# A nanobody against the active-site helix of a glutaredoxin

The target is a glutaredoxin from a Gammaproteobacteria bacterium, one of a family of small proteins that carry out thiol-disulfide exchange.

Target sequence: MQTKFKVVVYGTKWCIYCIAARRLLKNKKIKYENIIVSNANKRKELELLSGGKTVPQIFINSKPIGGFDQLLSLEENGFLESMLEKS

The binder is a nanobody of 126 residues, numbered sequentially along the chain and not by an antibody scheme.

Starting sequence: EVQLVESGGGLVQAGDSLRLSCTASGRTSSIYTTAWFRQAPGKEREFVSVIDARVDVTDYADSVRGRFSISADSAKNTVYLQMNSLKPEDTAVYYCAVSLSRGITNYADEDEYDHWGQGTQVTVSS

Folding the sequences together gives this model.
Amino acid sequence: MQTKFKVVVYGTKWCIYCIAARRLLKNKKIKYENIIVSNANKRKELELLSGGKTVPQIFINSKPIGGFDQLLSLEENGFLESMLEKS
Amino acid sequence: EVQLVESGGGLVQAGDSLRLSCTASGRTSSIYTTAWFRQAPGKEREFVSVIDARVDVTDYADSVRGRFSISADSAKNTVYLQMNSLKPEDTAVYYCAVSLSRGITNYADEDEYDHWGQGTQVTVSS
């Protein structure tokens, strides 16, 4: 995975949990790359990279952390900002 | 089962405001996502706005963004669509629809929604 950002969100434009994930990051003022997976080939590539079959799939420092529930858990437990400081 | 009743439609002048209501009854705890769609004469039904209050998500079609506002009152099982600065092209039958599925992946797709209201007419004269 090549990216300029510590946080990358793979998803779709119209996905409720994708929107929720992007809003969480925006509210925390965390820059992220938004990648739209538009077809079945892109979805399969994402599955190989992330280990997950659903959207959103979120990567922090090039490592998959899961979807919205996992991102929210990191934020609620106070770990999200410390993960971003470690690169 | 879930039943939806829209209200608040009517005839107004361009530039006016209206507020539509979508009140749910029945097994309302099963509702995750509520959306408004509209169908103008001779056109396909199109997405207008969506809300999922559990994850604090709202969104709008580009044609209404900045003019329409969606909100929910969970105590009343009601979703509102505040329509400001109405234009003749907003003339349509407005439908509310709900999904009973968590985290739908295409909220603009009518097939994602399980129950629909019968619609309320909004007519905007120039």
């Amino acid at each position: 995975m090549q990216t300029k950002f510590k946080v990358v969100v793979y998803g779709t434009k119209w996905c409720i949990y994708c929107i929720a994930a992007r809003r969480l990051l925006k509210n925390k003022k965390i820059k992220y790359e938004n990648i739209i997976v538009s077809n079945a080939n892109k979805r399969k590539e994402l599955e190989l990279l992330s280990g997950g079959k659903t959207v959103p799939q979120i990567f922090i420092n090039s490592k998959p952390i899961g979807g919205f529930d996992q991102l929210l858990s990191l934020e609620e437990n106070g770990f999200l900002e410390s993960m971003l400081e470690k690169s | 089962e879930v039943q939806l009743v829209e209200s608040g439609g009517g005839l107004v002048q361009a530039g006016d405001s209206l507020r539509l209501s979508c009140t749910a009854s029945g097994r309302t705890s099963s509702i995750y996502t509520t959306a408004w769609f509209r169908q103008a004469p001779g056109k396909e039904r199109e997405f207008v706005s969506v809300i999922d209050a559990r994850v604090d998500v709202t969104d709008y079609a580009d044609s209404v963004r900045g003019r329409f506002s969606i909100s929910a009152d969970s105590a009343k099982n009601t979703v509102y669509l505040q329509m400001n600065s109405l234009k003749p092209e907003d003339t349509a039958v407005y439908y509310c629809a709900v999904s009973l599925s968590r985290g739908i992946t295409n909220y603009a797709d009518e097939d994602e929604y399980d129950h629909w209201g019968q619609g309320t007419q909004v007519t905007v004269s120039s």

The site covers the target's Lys13, Trp14 and Cys15 loop and the helix that follows, which presents Ile16, Tyr17, Ile19, Ala20 and Arg23, with Phe68 nearby. Each effect described here rests on a prediction model's score for the interface, so structures and outcomes alike are computed, not measured.

At the start, the nanobody's CDR2 lies against the helix, while CDR3 follows the loop and the first helical turn, making hydrogen bonds mostly to the backbone. Each design is compared with the parent sequence, meaning the best one up to that point.

## Around the target's Ile16 and Tyr17

The first design changes Asp52 to Phe in CDR2, with Ile104 to Met and Asn106 to Trp in CDR3, and computed binding goes down sharply. In the parent, Asp52 rests against the target's Ile16, Ile104 shares a backbone hydrogen bond with that residue, and Asn106 lies on Trp14. The variant cannot be placed reliably. Two new aromatic rings may crowd the interface, but the substitutions cannot be judged separately.

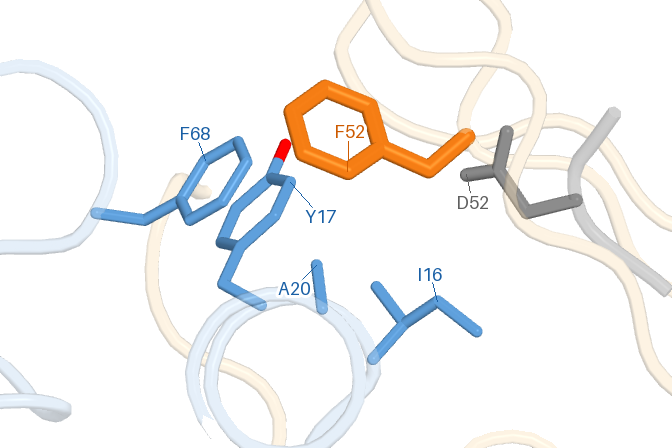
Asp52 to Phe near the target's Ile16, Tyr17, Ala20 and Phe68, with the old side chain gray, the new one orange and target residues blue. Here and below, any dashes link polar atoms that lie close in one sampled model; only those that persist from model to model count as bonds in the text.

Arg102 to Asp, in CDR3, leaves computed binding about level. Arginine hydrogen bonds to the target's Tyr17, and aspartate does so too while also leaning on it. Elsewhere, the binder's Phe47 reaches Trp14, Thr105 meets Cys15, and Asp56 forms a salt bridge with Arg23, all without net benefit. A positive charge at 102 seems unnecessary. The parent sequence stays.

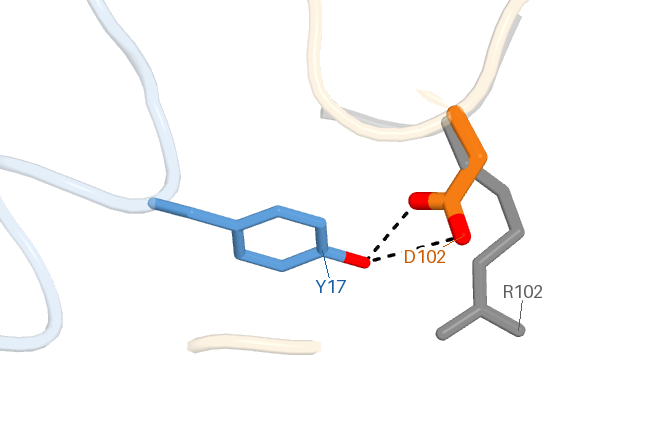
Arg102 to Asp beside the target's Tyr17.

Combining Val57 to Glu, Gly103 to Trp and Ile104 to Trp gives a design far inferior by the score. The binder's Val57 had sat on the nonpolar patch of Ile16, Ile19 and Ala20, and Gly103 only grazed Ile16 and Tyr17. No dependable pose emerges. A carboxylate on that patch could be costly, as could adjacent indoles where the CDR3 backbone approaches the helix.

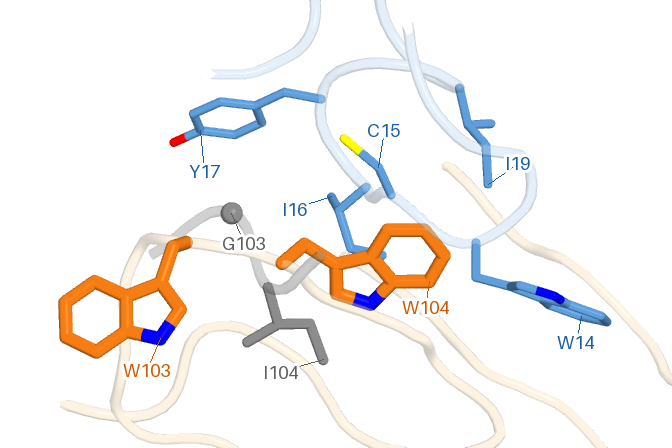
Ile104 to Trp and Gly103 to Trp, overlaid on the earlier design's pose, with the target's Trp14, Cys15, Ile16, Tyr17 and Ile19.

With Arg102 to Gly and Tyr107 to Gln, computed binding goes down. The parent's Arg102 bonds to Tyr17, while its Tyr107 pairs backbones with Trp14 and covers Trp14, Ile16 and Ile19. The new arrangement is uncertain. Glutamine is plausibly a poor cover for such a hydrophobic surface, although glycine also removes the side chain that reached Tyr17.

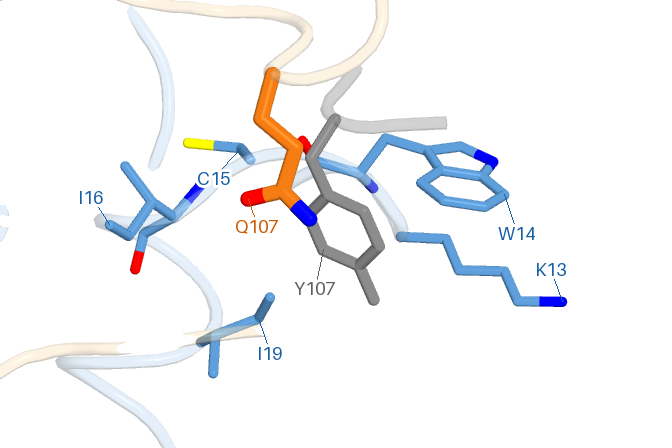
Tyr107 to Gln among the target's Lys13, Trp14, Cys15, Ile16 and Ile19.

Gly103 to Pro, made alone, is inferior by the score. The glycine hardly meets Ile16 and Tyr17, and the proline variant has no well-defined pose, so lost packing is an unlikely explanation. Glycine allows backbone angles and close approaches that other residues do not, and CDR3 may need that freedom here.

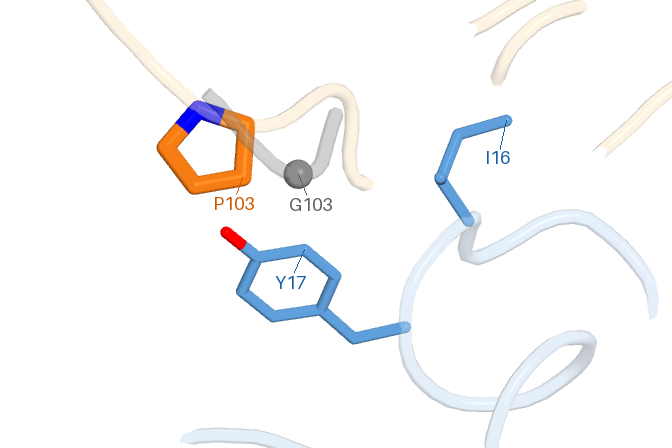
Gly103 to Pro next to the target's Ile16 and Tyr17.

## The Arg23 edge and the CDR3 loop

Asp56 to Ser and Thr58 to Asn in CDR2, together with Ile104 to Met, make little difference to computed binding. Ser56 keeps the backbone hydrogen bond to the target's Arg23, and position 58 has no lasting contact in either form. Met104 only brushes Cys15 and Ile16, giving up the backbone bond, while the binder's Tyr107 picks up Cys15. Methionine is thus tolerated in this setting, which shifts suspicion in the first design toward Phe52 and Trp106. The parent is retained.

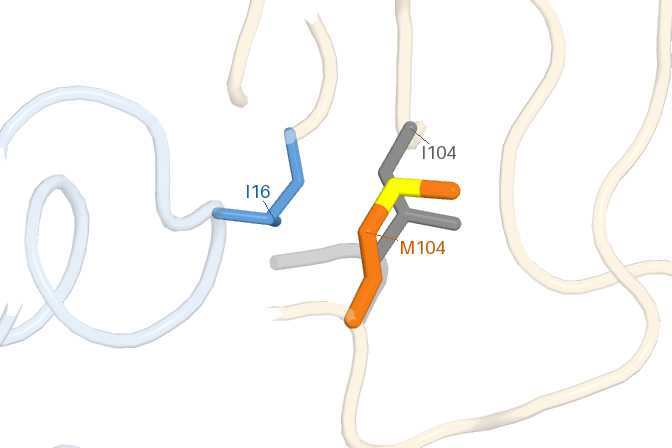
Ile104 to Met beside the target's Ile16.

Computed binding goes down when Val57 to Met, Arg102 to Tyr and Ile104 to Trp are made together. The original residues held the helix's nonpolar patch, Tyr17 and the Ile16 backbone, respectively, and their replacements cannot be located with confidence. Trp104 has now appeared in two weaker predictions, which suggests limited room, though it has never been tried alone.

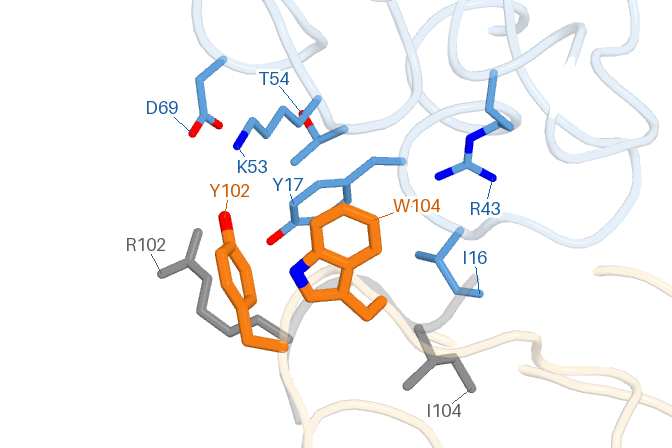
Ile104 to Trp and Arg102 to Tyr, overlaid on the earlier design's pose, with the target's Ile16, Tyr17, Arg43, Lys53, Thr54 and Asp69.

Pairing Asp56 to Gly with Asn106 to Val is also inferior by the score. Before the change, Asp56 binds Arg23 through a backbone hydrogen bond and Asn106 touches Trp14; afterward the pose is unresolved. Glycine could in principle keep that bond, so the old contacts offer no clear explanation. Either substitution might alter the shape of its loop.

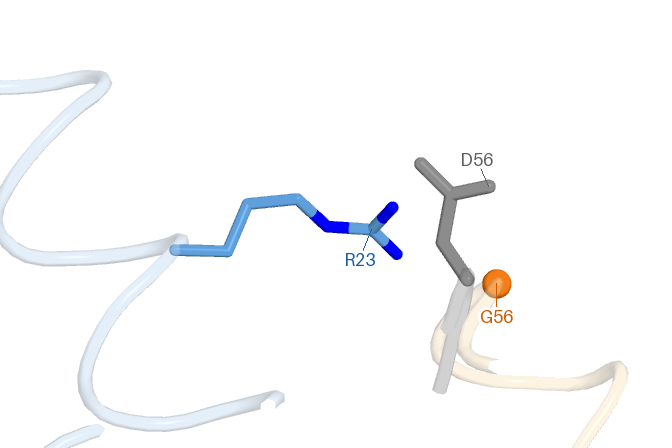
Asp56 to Gly near the target's Arg23.

For Tyr107 to Met, computed binding is essentially unchanged. Methionine keeps the backbone bond to Trp14 and covers Trp14, Ile16 and Ile19 as tyrosine did. The binder's Val55 also reaches Phe68, and Ile104 settles against Ile16. The ring and hydroxyl seem dispensable so long as a hydrophobic side chain fills the space. The substitution is not carried forward.

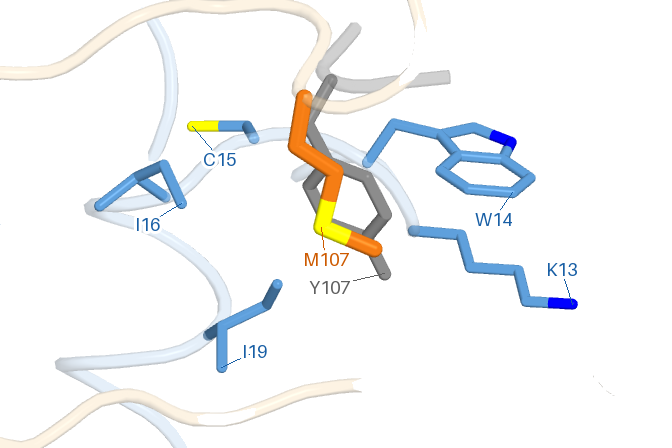
Tyr107 to Met among the target's Lys13, Trp14, Cys15, Ile16 and Ile19.

Asp56 to Tyr comes out roughly even with the parent, which again stays. The backbone hydrogen bond to Arg23 survives, as it did with serine. Since that bond does not use the binder's side chain, it makes sense that quite different residues can support it.

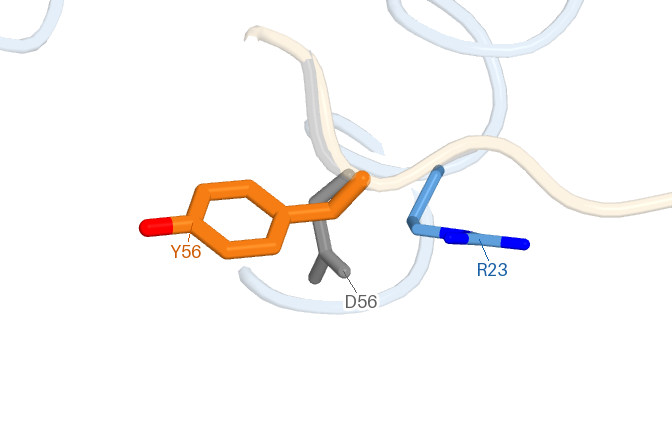
Asp56 to Tyr near the target's Arg23.

## The start of the helix and the Trp14 face

With Ile104 to Asn, computed binding goes up. Asparagine preserves the backbone bond to Ile16, and its neighbors gain contacts: Thr105 meets the target's Val55, Asn106 pairs backbones with Trp14, and Tyr107 touches Cys15. The first turn of a helix exposes backbone NH groups, so a small polar amide may suit this spot better than a hydrocarbon and let the loop seat more closely. This design becomes the parent sequence.

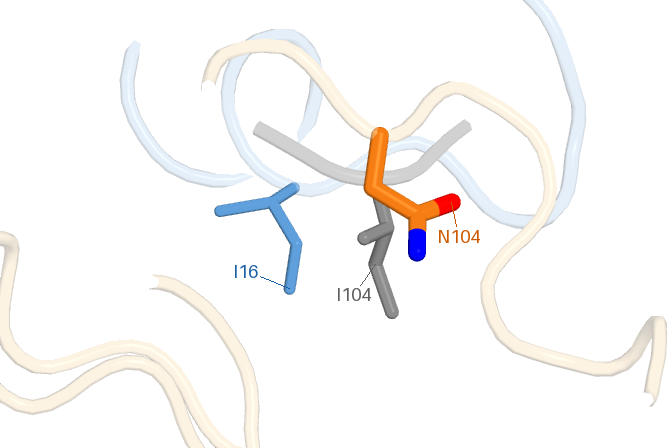
Ile104 to Asn beside the target's Ile16.

On that background, Val50 to Thr in CDR2 with Gly103 to Phe is markedly inferior by the score. Val50 had only skimmed Ile16, and Gly103 Tyr17, yet the variant has no trustworthy pose. Threonine's contribution is unknown, but the result agrees with the tryptophan and proline variants in suggesting that position 103 needs glycine's small size or flexibility.

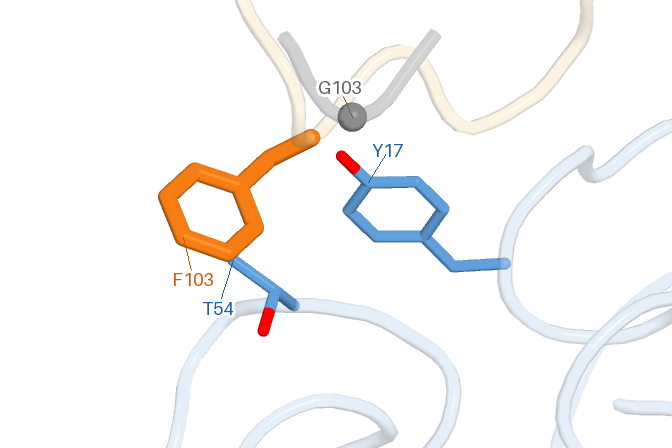
Gly103 to Phe near the target's Tyr17 and Thr54.

The binder's Val55 to Ile, Tyr107 to Ile and Ala108 to Ile together are superior by the score. Ile55 keeps contact with Tyr17 and adds Phe68, though the backbone bond from this position to Arg23 disappears. Ile107 retains the Trp14 backbone bond and the packing on Trp14, Ile16 and Ile19, letting go of Cys15. Ile108 lies on Trp14, as alanine did.

Around them, the framework's Phe47 joins the Trp14 contact and Asn104 presses on Ile16. Thr105 loses the target's Thr12 and Val55, and Asn106 loses its backbone bond. Better nonpolar fit may outweigh those losses, although no single isoleucine can take the credit. All three pass into the parent sequence.

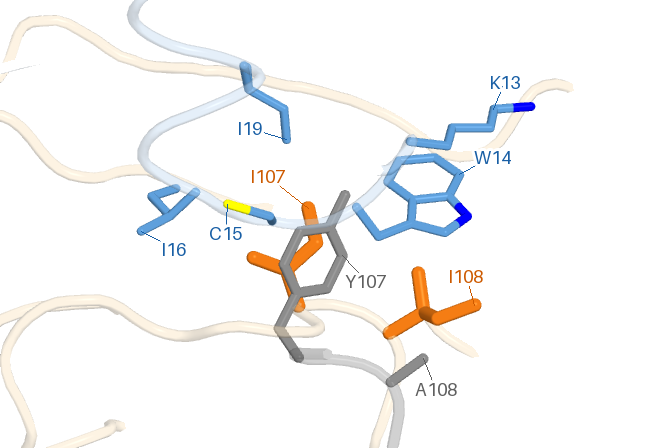
Tyr107 to Ile and Ala108 to Ile with the target's Lys13, Trp14, Cys15, Ile16 and Ile19.

Adding Arg102 to Asn and Thr105 to Leu, computed binding goes up again. In this parent, Arg102 bonds to and rests on Tyr17 and forms a salt bridge with the target's Asp69; asparagine keeps only a backbone hydrogen bond to Tyr17. Thr105 had been loosely placed near Thr12, Trp14 and Cys15, whereas Leu105 takes over the backbone pairing with Ile16 from Asn104, which also loses its packing there.

The binder's Ile55 now reaches Ile16, Asp59 meets Ile19, and the framework's Asp62 forms a salt bridge with Lys13. CDR3 appears to shift its register in a way that brings more of the nanobody against the target. Both substitutions are kept, their separate effects unknown.

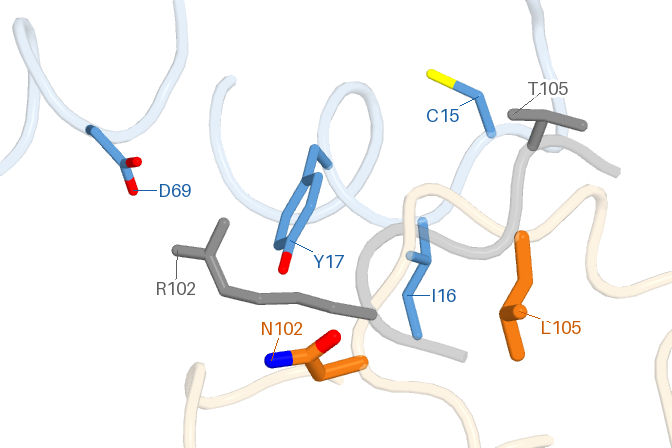
Thr105 to Leu and Arg102 to Asn with the target's Cys15, Ile16, Tyr17 and Asp69.

Thr33 to Asn in CDR1, Asp56 to Glu and Leu105 to His produce a design inferior by the score. Asn33 sits more firmly on Ile16 than threonine did, but Glu56 nearly leaves Arg23, losing the backbone bond and salt bridge. His105 only grazes Thr12, Trp14 and Cys15, and the Ile16 backbone bond returns to Asn104. Although Asn102 gains a hydrogen bond to Tyr17, Phe47 leaves Trp14, Ile55 leaves Ile16 and Asp59 leaves Ile19. The loop seems to revert to its earlier register, but the weakened Arg23 contact could matter too.

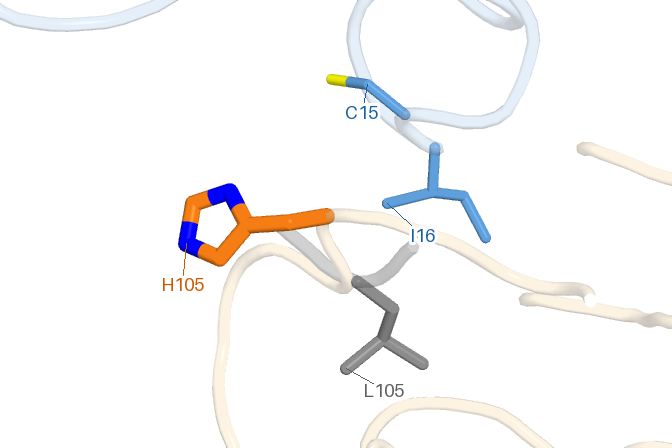
Leu105 to His beside the target's Cys15 and Ile16.

Returning the binder's Ile55 to Val while changing Leu105 to Ser sends computed binding down steeply. Valine keeps Tyr17 and Phe68 but trades Ile16 for Ala20. Serine sits as loosely as histidine did, and Asn104 again takes the Ile16 backbone bond. Asn102 bonds to Tyr17 in a different way, and the Asp59 contact and Asp62 salt bridge vanish. Threonine, histidine and serine at 105 all accompany the same register, suggesting that leucine favors the other one, though valine may share in this decline.

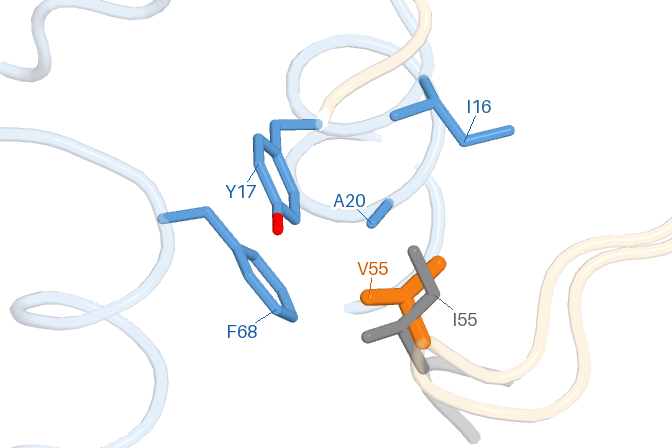
Ile55 to Val among the target's Ile16, Tyr17, Ala20 and Phe68.

Ile108 to Val leaves computed binding about where it was. Both side chains lie against Trp14, so the extra carbon of isoleucine apparently adds little. The parent keeps Ile108.

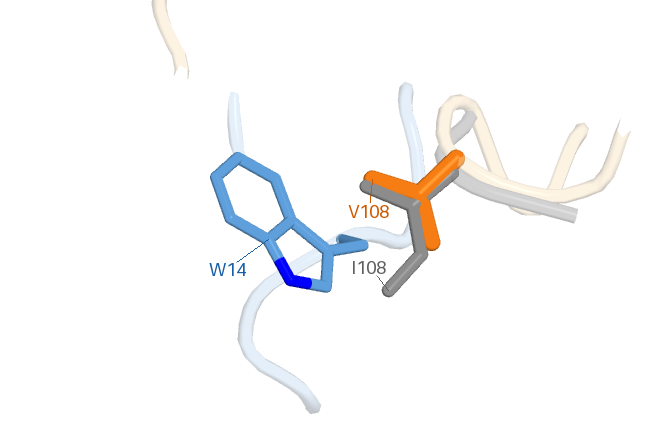
Ile108 to Val against the target's Trp14.

## What this surface asks of a binder

The best design overall is the one that introduces Asn102 and Leu105, on top of Ile55, Asn104, Ile107 and Ile108. It is far superior to the start by the score, although its predicted interface is only moderately confident.

Final sequence: EVQLVESGGGLVQAGDSLRLSCTASGRTSSIYTTAWFRQAPGKEREFVSVIDARIDVTDYADSVRGRFSISADSAKNTVYLQMNSLKPEDTAVYYCAVSLSNGNLNIIDEDEYDHWGQGTQVTVSS

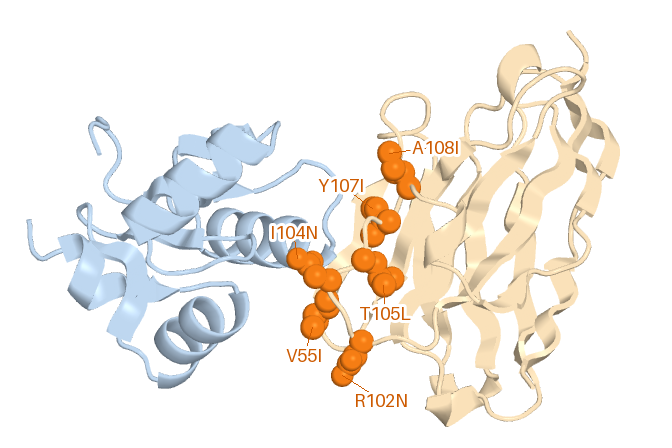
The final complex, with the target pale blue, the binder pale orange and side chains that differ from the start as orange spheres.

The predictions favor hydrophobic cover over the target's Trp14, Ile16, Ile19 and Tyr17. The binder's Ile55 and Val57 supply it along the helix, while Phe47, Ile107 and Ile108 gather around Trp14. Position 107 seems to need a nonpolar side chain but not an aromatic one, and valine serves as well as isoleucine at 108.

They also favor a CDR3 that satisfies the target's exposed backbone. Asn104, the one substitution that raises computed binding on its own, ends up hydrogen bonded to the backbones of the target's Ile16, Tyr17 and Val55. Leu105 and Ile107 pair their backbones with Ile16 and Trp14, and a short polar residue suffices at 102. Asp56 and Asp62 meet Arg23 and Lys13 at the edges, though charge at 56 is dispensable in the starting design.

The predictions argue against replacing Gly103. More tentatively, since these changes come only in combinations, they disfavor bulky rings at 52, 104 and 106, polar residues at 105 and 107, and a charge at 57 facing the helix's hydrophobic patch.